Target, bacterial pyridoxamine 5'-phosphate oxidase: MSKMTSTERETYLADLHVGVIGVERPDRAPLTVPIWYAYEPGGEVLVSSLAGSLKARLITAAGRFPITAQDETYPYRYVTAEGALTSIETADDATMSAIAIRYLGEEGGRAFVESFARDHPDAESLLFRMRPEHWLSVDYSKES

Starting antibody Fv, numbered sequentially per chain (H: heavy, L: light, target residues unprefixed): VH: EVTLKESGPALVKPTQTLTLTCTFSGFSLSEPGNGVGWIRQPPGKALEWLANIKWNDEKYYNPSLKNRLTISKDTSKNQVVLTMTNMDPVDTATYYCARLFVVTHDVWGQGTMVTVSS VL: DIQMTQSPSSLSASVGDRVTITCLASEDILFFLAWYQQKPGKAPKLLIYAGDFLQSGVPSRFSGSGSGTDYTLTISSLQPEDFATYYCQQSRSYPYTFGGGTKVEIK

Folding the sequences together gives this model.
């Protein structure tokens, strides 16, 4: 089978990817959105969202969400992790900067955070932590 | 089905320490995202939050009660214990425990009335 | 601490009336608000969480609305079993705090 080991899937999710989360909601298909995240093997998935946004309100109401990450080129791999929300916190500047720098590099990440703060001076972001409880993974390079 | 039940003394003398036990079923404090909170209500008055304990043993207390409160859990027994020192007649109230799901007290016990009187 | 000011403190209404209860927070609570119903001698029961999400098993005549500092509980058509005291609670930041309650009496 093309499944990953525990070490492989955790290492994969910890690598740099733009994730996609799914968030359940009543009376409609789940909301799915691309998102920046942080994760270290054995740990929790960290995502941020603007407080009061649809995404943040739905994550809060659901108390859980999945995240998936994938390769864009052959041979394809993907990992999905899902679990319960373990905390909701007000985002701090250091954490937000670290995430932006991870995806955009030092200069780009700092510029992004500065521009956002200038354009949205009253905005507040929330940090959501999710403990992965269930995994789905495929590595098509392992056989066919 | 989630249920919670409070147990402890109905009568406590001033200055004594109150110990309340919350015994619950239908969820576990080994599961991420679960917790238990304590809330009290003096007769005829509003609800007052006292403390929360989370699955990962994080603890939060109402600062208006300073260092009078201690909360602890025994995950294997499905129990949470609240201790409140130096009881005073103004602490007479019904004491509730409730499941904390992330940030919401979604299921409550029936409550236990505690009277503080000499 | 975030203070919750609930109004009115009591009201009387007839069966079938639309009833509104308001909670004002001393600062933005970002939809971290729950509404509880408490009947005499009983434990509180969750009605609404996260500002406007209806708890399972709660009749659809109950709804939540609002944002920022201003939140409202609405009962669209008051029923005899809705005689109770209603409380809001913020969970944006510790300590969690409740409103003072609104006693609803049916006339």

The structures and binding effects here are model predictions, and experiments might show otherwise.

## Step 1: L:F31→D and L:F53→I

L:F31 lay against G52 and R57, and L:F53 against L58 and A61. Replacing both was predicted to destabilize the complex severely. The variant had no reliable pose, so neither substitution could be blamed individually, and the start remained the parent sequence.

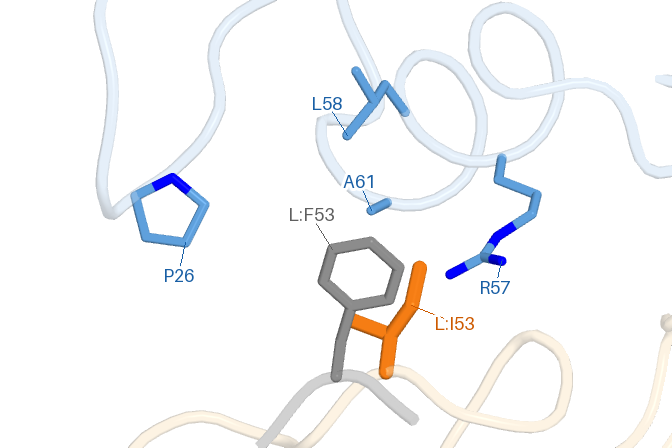
L:F53→I near R57, L58 and A61, with the old side chain gray, the new one orange and target residues blue. Here and below, any dashes link polar atoms that lie close in one sampled model; some don't hold up in repeat predictions, and the text doesn't count them.

## Step 2: H:W55→P

The tryptophan in CDR-H2 rested on T86. The proline variant was predicted to bind tighter and became the parent sequence. Proline made no lasting contact with the target, so the contacts did not explain the gain.

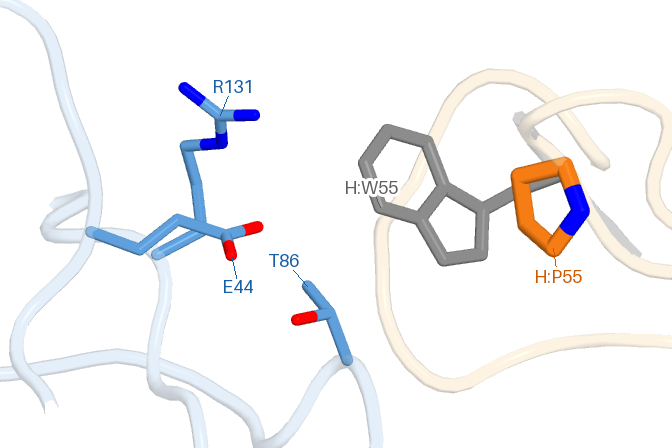
H:W55→P with target E44, T86 and R131.

## Step 3: L:F31→S

This CDR-L1 ring covered G52 and R57. Modelled binding with serine trailed that of the parent sequence. Serine hydrogen-bonded to R57, but L:A50 lost contact with A61. A small polar group probably could not replace the ring's broad surface.

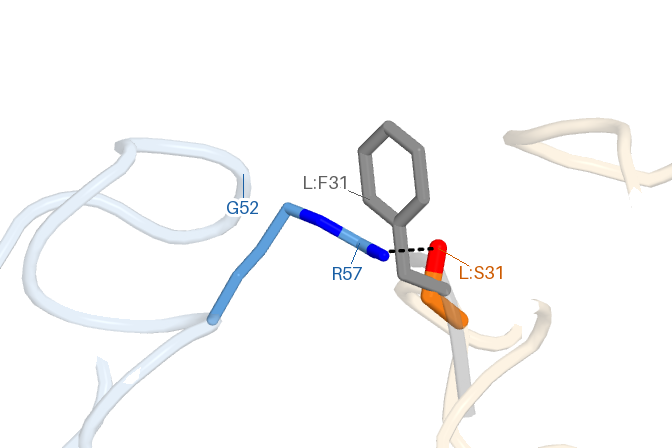
L:F31→S with target G52 and R57.

## Step 4: H:F101→L and L:R92→I

H:F101 in CDR-H3 sat on G63, while L:R92 in CDR-L3 hydrogen-bonded to T90 and formed a salt bridge with E124. Together the substitutions greatly destabilized the modelled complex. No dependable pose emerged; losing the ring, the polar pairing or both could have been responsible.

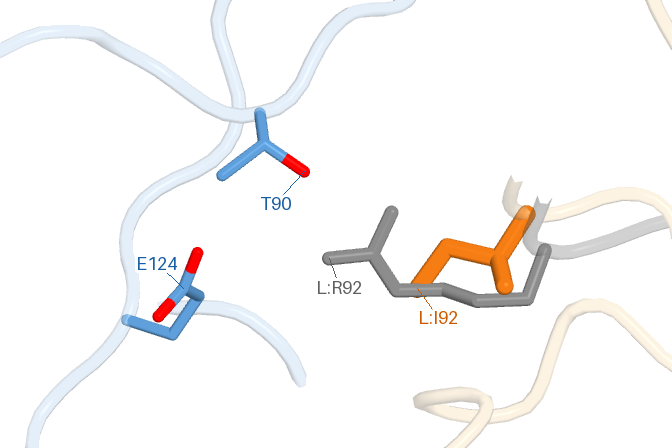
L:R92→I with target T90 and E124.

## Step 5: L:F31→I and L:F53→L

L:F31 touched G52 and R57, and L:F53 in CDR-L2 touched P26, L58 and A61. The variant was predicted to bind far more weakly than the parent sequence and could not be placed with confidence. Hydrophobicity alone was apparently insufficient at one or both sites.

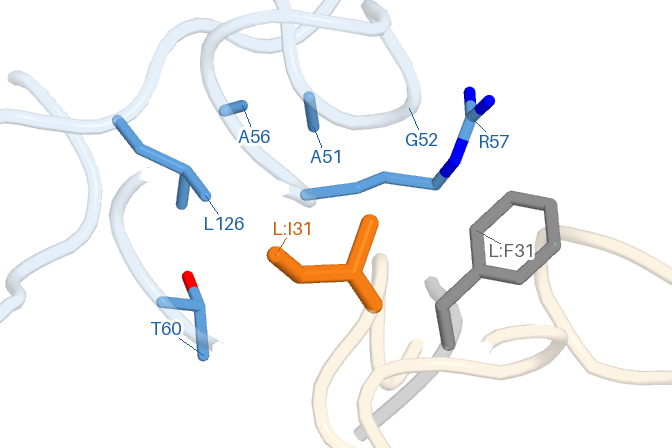
L:F31→I with target G52, R57, T60 and L126.

## Step 6: H:G33→P and L:F31→D

H:G33 in CDR-H1 shared a backbone hydrogen bond with L85, and L:F31 lay over G52 and R57. Predicted binding fell behind that of the parent sequence. Proline met G63 and aspartate formed a salt bridge with R57, but H:V102 left L85 and L:A50 left A61. The charge pair may have been a poor trade for the ring.

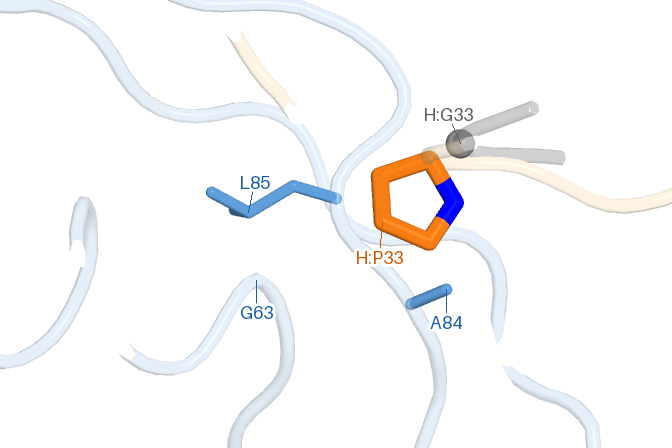
H:G33→P with target G63, A84 and L85.

## Step 7: H:P32→W and L:L30→H

H:P32 contacted R131 and E133, and L:L30 contacted A51. The substitutions left predicted stability about unchanged and were not kept. Histidine still touched A51, tryptophan reached G63, R64 and A84, and H:V103 gained T60. These gains were perhaps offset as H:F101 lost G63 and H:V102 lost L85 and I88.

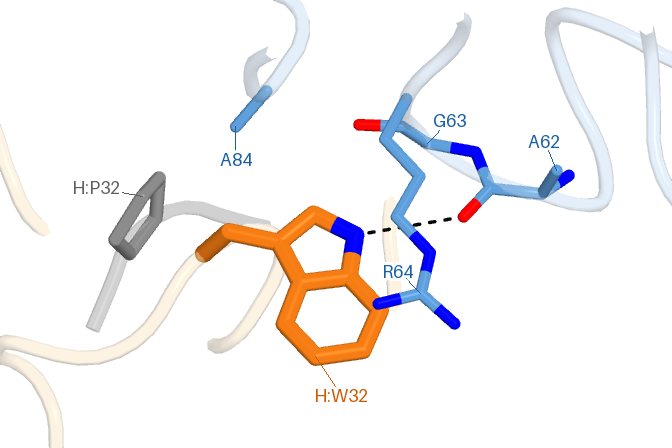
H:P32→W with target G63, R64 and A84, the old binder superimposed on the new pose.

## Step 8: H:V102→L and L:F32→L

H:V102 sat among G63, L85 and I88, and L:F32 among T60, I88 and L126. The variant was predicted to bind about as well as the parent sequence, which stayed. H:L102 touched L85, T86 and I88, while L:L32 only grazed T60 and L126. H:F101 lost G63 and L:A50 lost A61, but L:L30 gained T90, E124 and L126, possibly compensating.

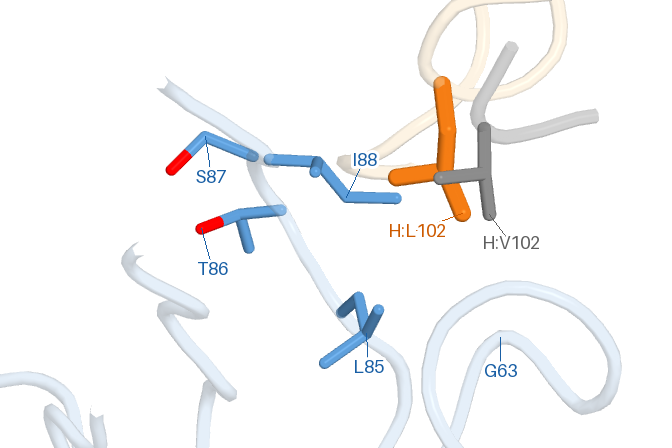
H:V102→L with target G63, L85, T86 and I88.

## Step 9: H:P32→V and L:F53→W

The proline lay against R131 and E133, the phenylalanine against P26, L58 and A61. Computed binding fell far short of the parent sequence's, with no trustworthy pose. Tryptophan may have been too bulky beside the target helix, although valine could also have contributed.

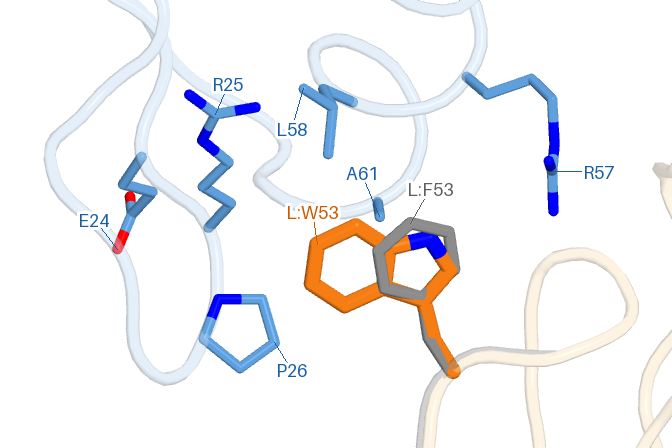
L:F53→W with target P26, R57, L58 and A61, the variant superimposed on the earlier pose.

## Step 10: L:F31→I

Here isoleucine alone replaced the ring over G52 and R57. It was predicted to destabilize the complex. Isoleucine touched R57, T60 and L126, but L:F32 lost T60, L:A50 lost A61 and L:R92 lost its hydrogen bond to T90. The branched side chain seemingly unsettled its neighbours. The larger drop in step 5 suggested that L:F53→L had added its own cost.

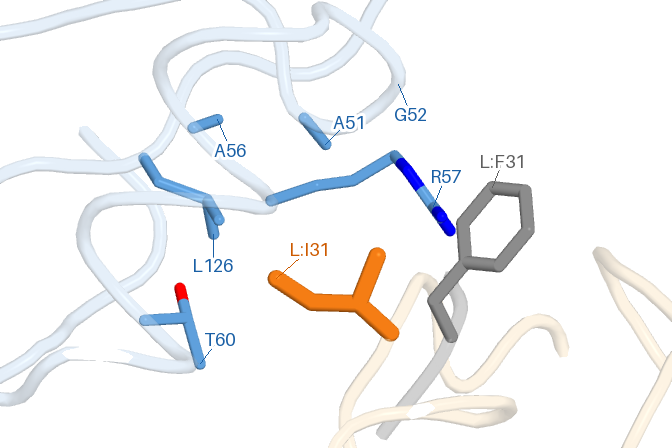
L:F31→I with target G52, R57, T60 and L126.

## Step 11: H:G33→P and H:P55→W

H:G33 bonded to the backbone of L85, while H:P55 had no stable partner. The variant was predicted to bind tighter and became the parent sequence. H:P33 met G63, H:W55 covered T86 and R131, H:P32 gained A84 and H:F101 gained A62, although H:V102 lost L85 and I88 and L:F32 lost T60.

With tryptophan restored, only H:G33→P separated this design from the start, so the net gain belonged to that proline, which perhaps stiffened CDR-H1 in a suitable shape.

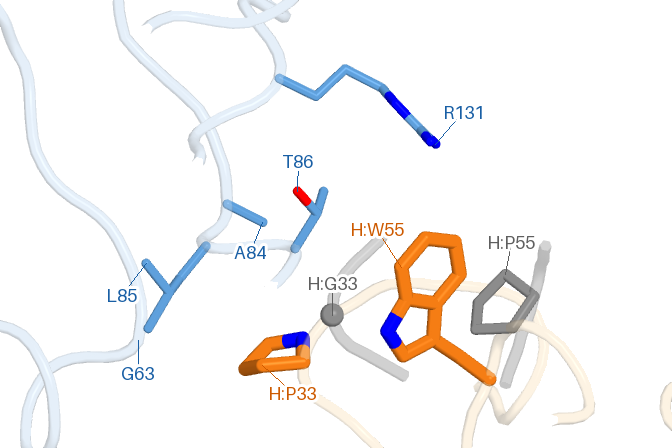
H:G33→P and H:P55→W with target G63, A84, L85, T86 and R131.

## Step 12: H:F101→M and L:F31→E

H:F101 lay on A62 and G63, and L:F31 on G52 and R57. Modelled binding lagged far behind that of the parent sequence. Methionine merely brushed A61, A62 and G63, and glutamate scarcely reached G52 and R57. Glycine leaves backbone exposed, which probably suited flat rings better than flexible chains, though the two effects could not be separated.

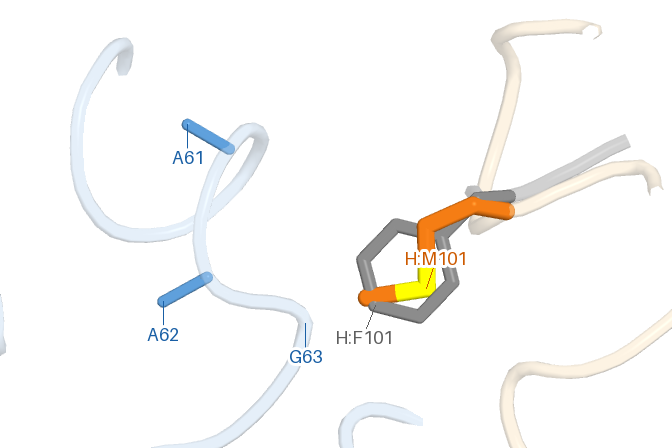
H:F101→M with target A61, A62 and G63.

## Step 13: H:W55→N

The tryptophan leaned on T86 and R131. Asparagine was predicted to destabilize the complex, and it held no persistent contact. Lost packing could not be the whole explanation, since proline had also lost contact in step 2 yet helped. Loop shape or the presence of H:P33 may have mattered.

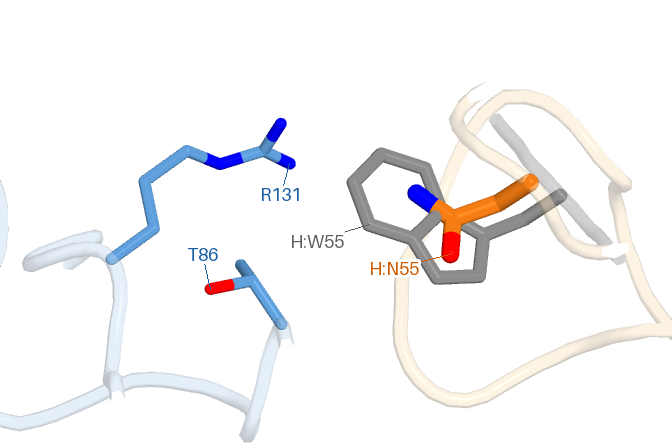
H:W55→N with target T86 and R131.

## Step 14: L:A50→Q and L:R92→H

The backbone of L:A50 in CDR-L2 hydrogen-bonded to R57, and L:R92 paired with E124. The variant was predicted to bind tighter and became the parent sequence. Glutamine kept the backbone bond and added packing against T60, while histidine hydrogen-bonded to E124 in place of the salt bridge. Glutamine's longer reach plausibly helped, but neither substitution was tried alone.

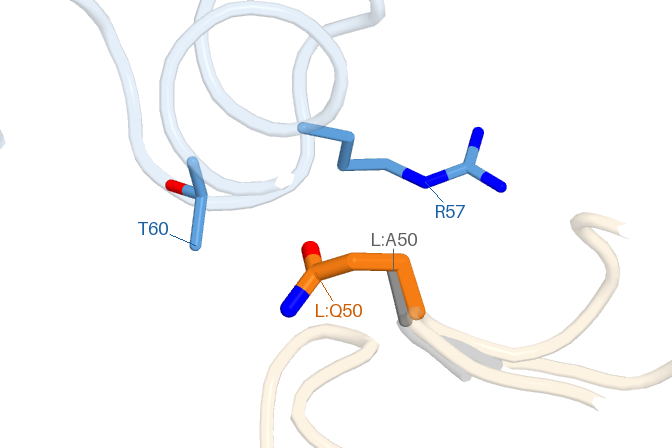
L:A50→Q with target R57 and T60.

## Step 15: H:F101→Y and L:D52→G

H:F101 covered A62 and G63, and L:D52 formed a salt bridge with R57. Computed binding resembled that of the parent sequence, which was retained. Tyrosine preserved the packing and added a hydrogen bond to the A62 backbone, whereas glycine hardly touched R57. A gain and a loss may have cancelled.

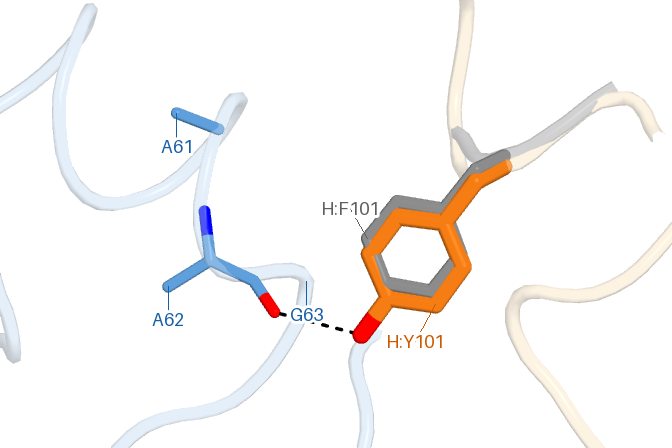
H:F101→Y with target A61, A62 and G63.

## Step 16: L:L30→R and L:D52→W

L:L30 rested against A51 and E124, and L:D52 paired with R57. The substitutions were predicted to destabilize the complex sharply. No reliable pose was available to show why, though added bulk and the loss of R57's acidic partner were both possible causes.

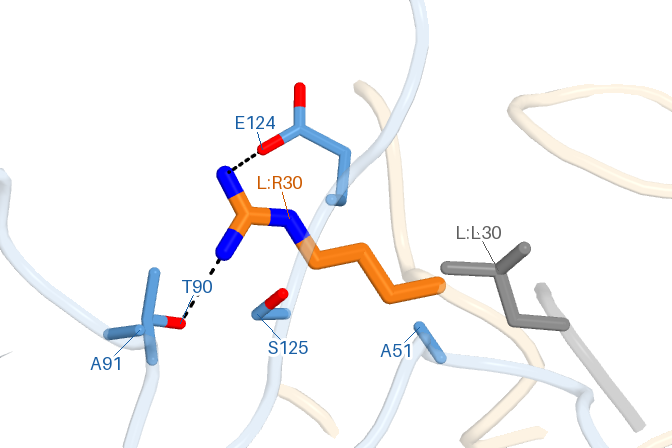
L:L30→R with target A51, T90 and E124.

## Step 17: L:F53→R

The ring lay along the helix at R57, L58 and A61. The arginine variant was predicted to bind far more weakly than the parent sequence. It brought positive charge close to R57, and L:Q50 lost its backbone bond there, while H:F101 lost G63 and H:V102 lost T60. Repulsion and lost helix packing probably disturbed both chains' fit.

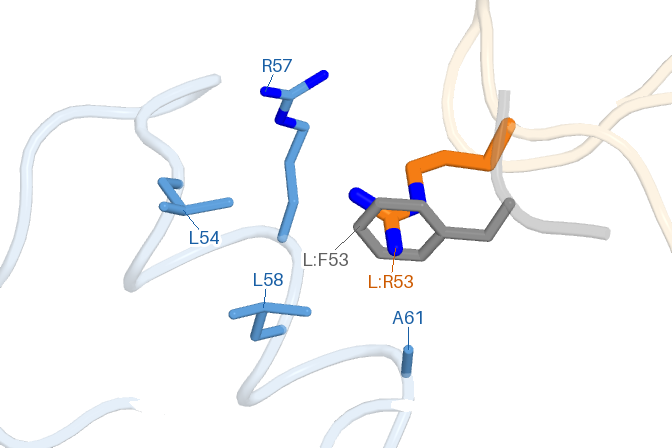
L:F53→R with target L54, R57, L58 and A61.

## What the target wants from a binder

The best design came from step 14. It carried H:G33→P, L:A50→Q and L:R92→H, had a confidently modelled interface, and was predicted to bind far better than the start.

Final sequence: VH: EVTLKESGPALVKPTQTLTLTCTFSGFSLSEPPNGVGWIRQPPGKALEWLANIKWNDEKYYNPSLKNRLTISKDTSKNQVVLTMTNMDPVDTATYYCARLFVVTHDVWGQGTMVTVSS VL: DIQMTQSPSSLSASVGDRVTITCLASEDILFFLAWYQQKPGKAPKLLIYQGDFLQSGVPSRFSGSGSGTDYTLTISSLQPEDFATYYCQQSHSYPYTFGGGTKVEIK

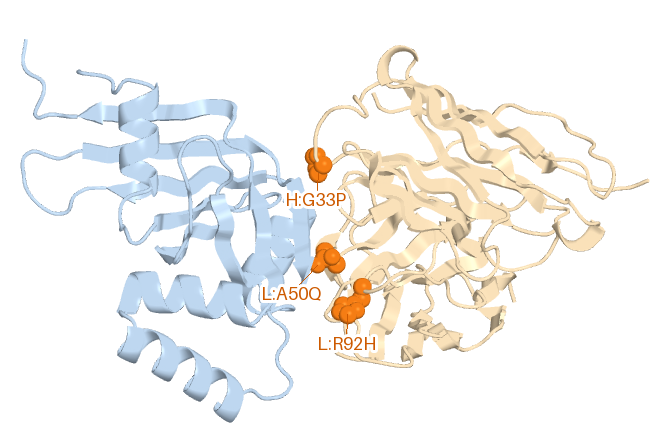
The final complex, target pale blue and binder pale orange, with side chains that differ from the start as orange spheres.

On the light chain, the predictions favored phenylalanines at L:31, over G52 and R57, and at L:53, along R57, L58 and A61. Around them, L:D52 supplied an acid for R57, L:Q50 reached T60, and L:H92 gave E124 a hydrogen-bond partner, the last two supported only as a pair.

On the heavy chain, they favored proline at H:33 against G63 and, alongside it, tryptophan at H:55 on T86. An aromatic ring at H:101 appeared to suit A62 and G63, though it was never changed alone. H:32, H:102, L:30 and L:32 supplied packing and tolerated some paired substitutions without benefit.

The predictions argued against small, branched or acidic residues at L:31, even when these bonded to R57. Every variant that replaced L:F53 fared far worse, and the clearest thing to avoid was a positive charge there, beside R57.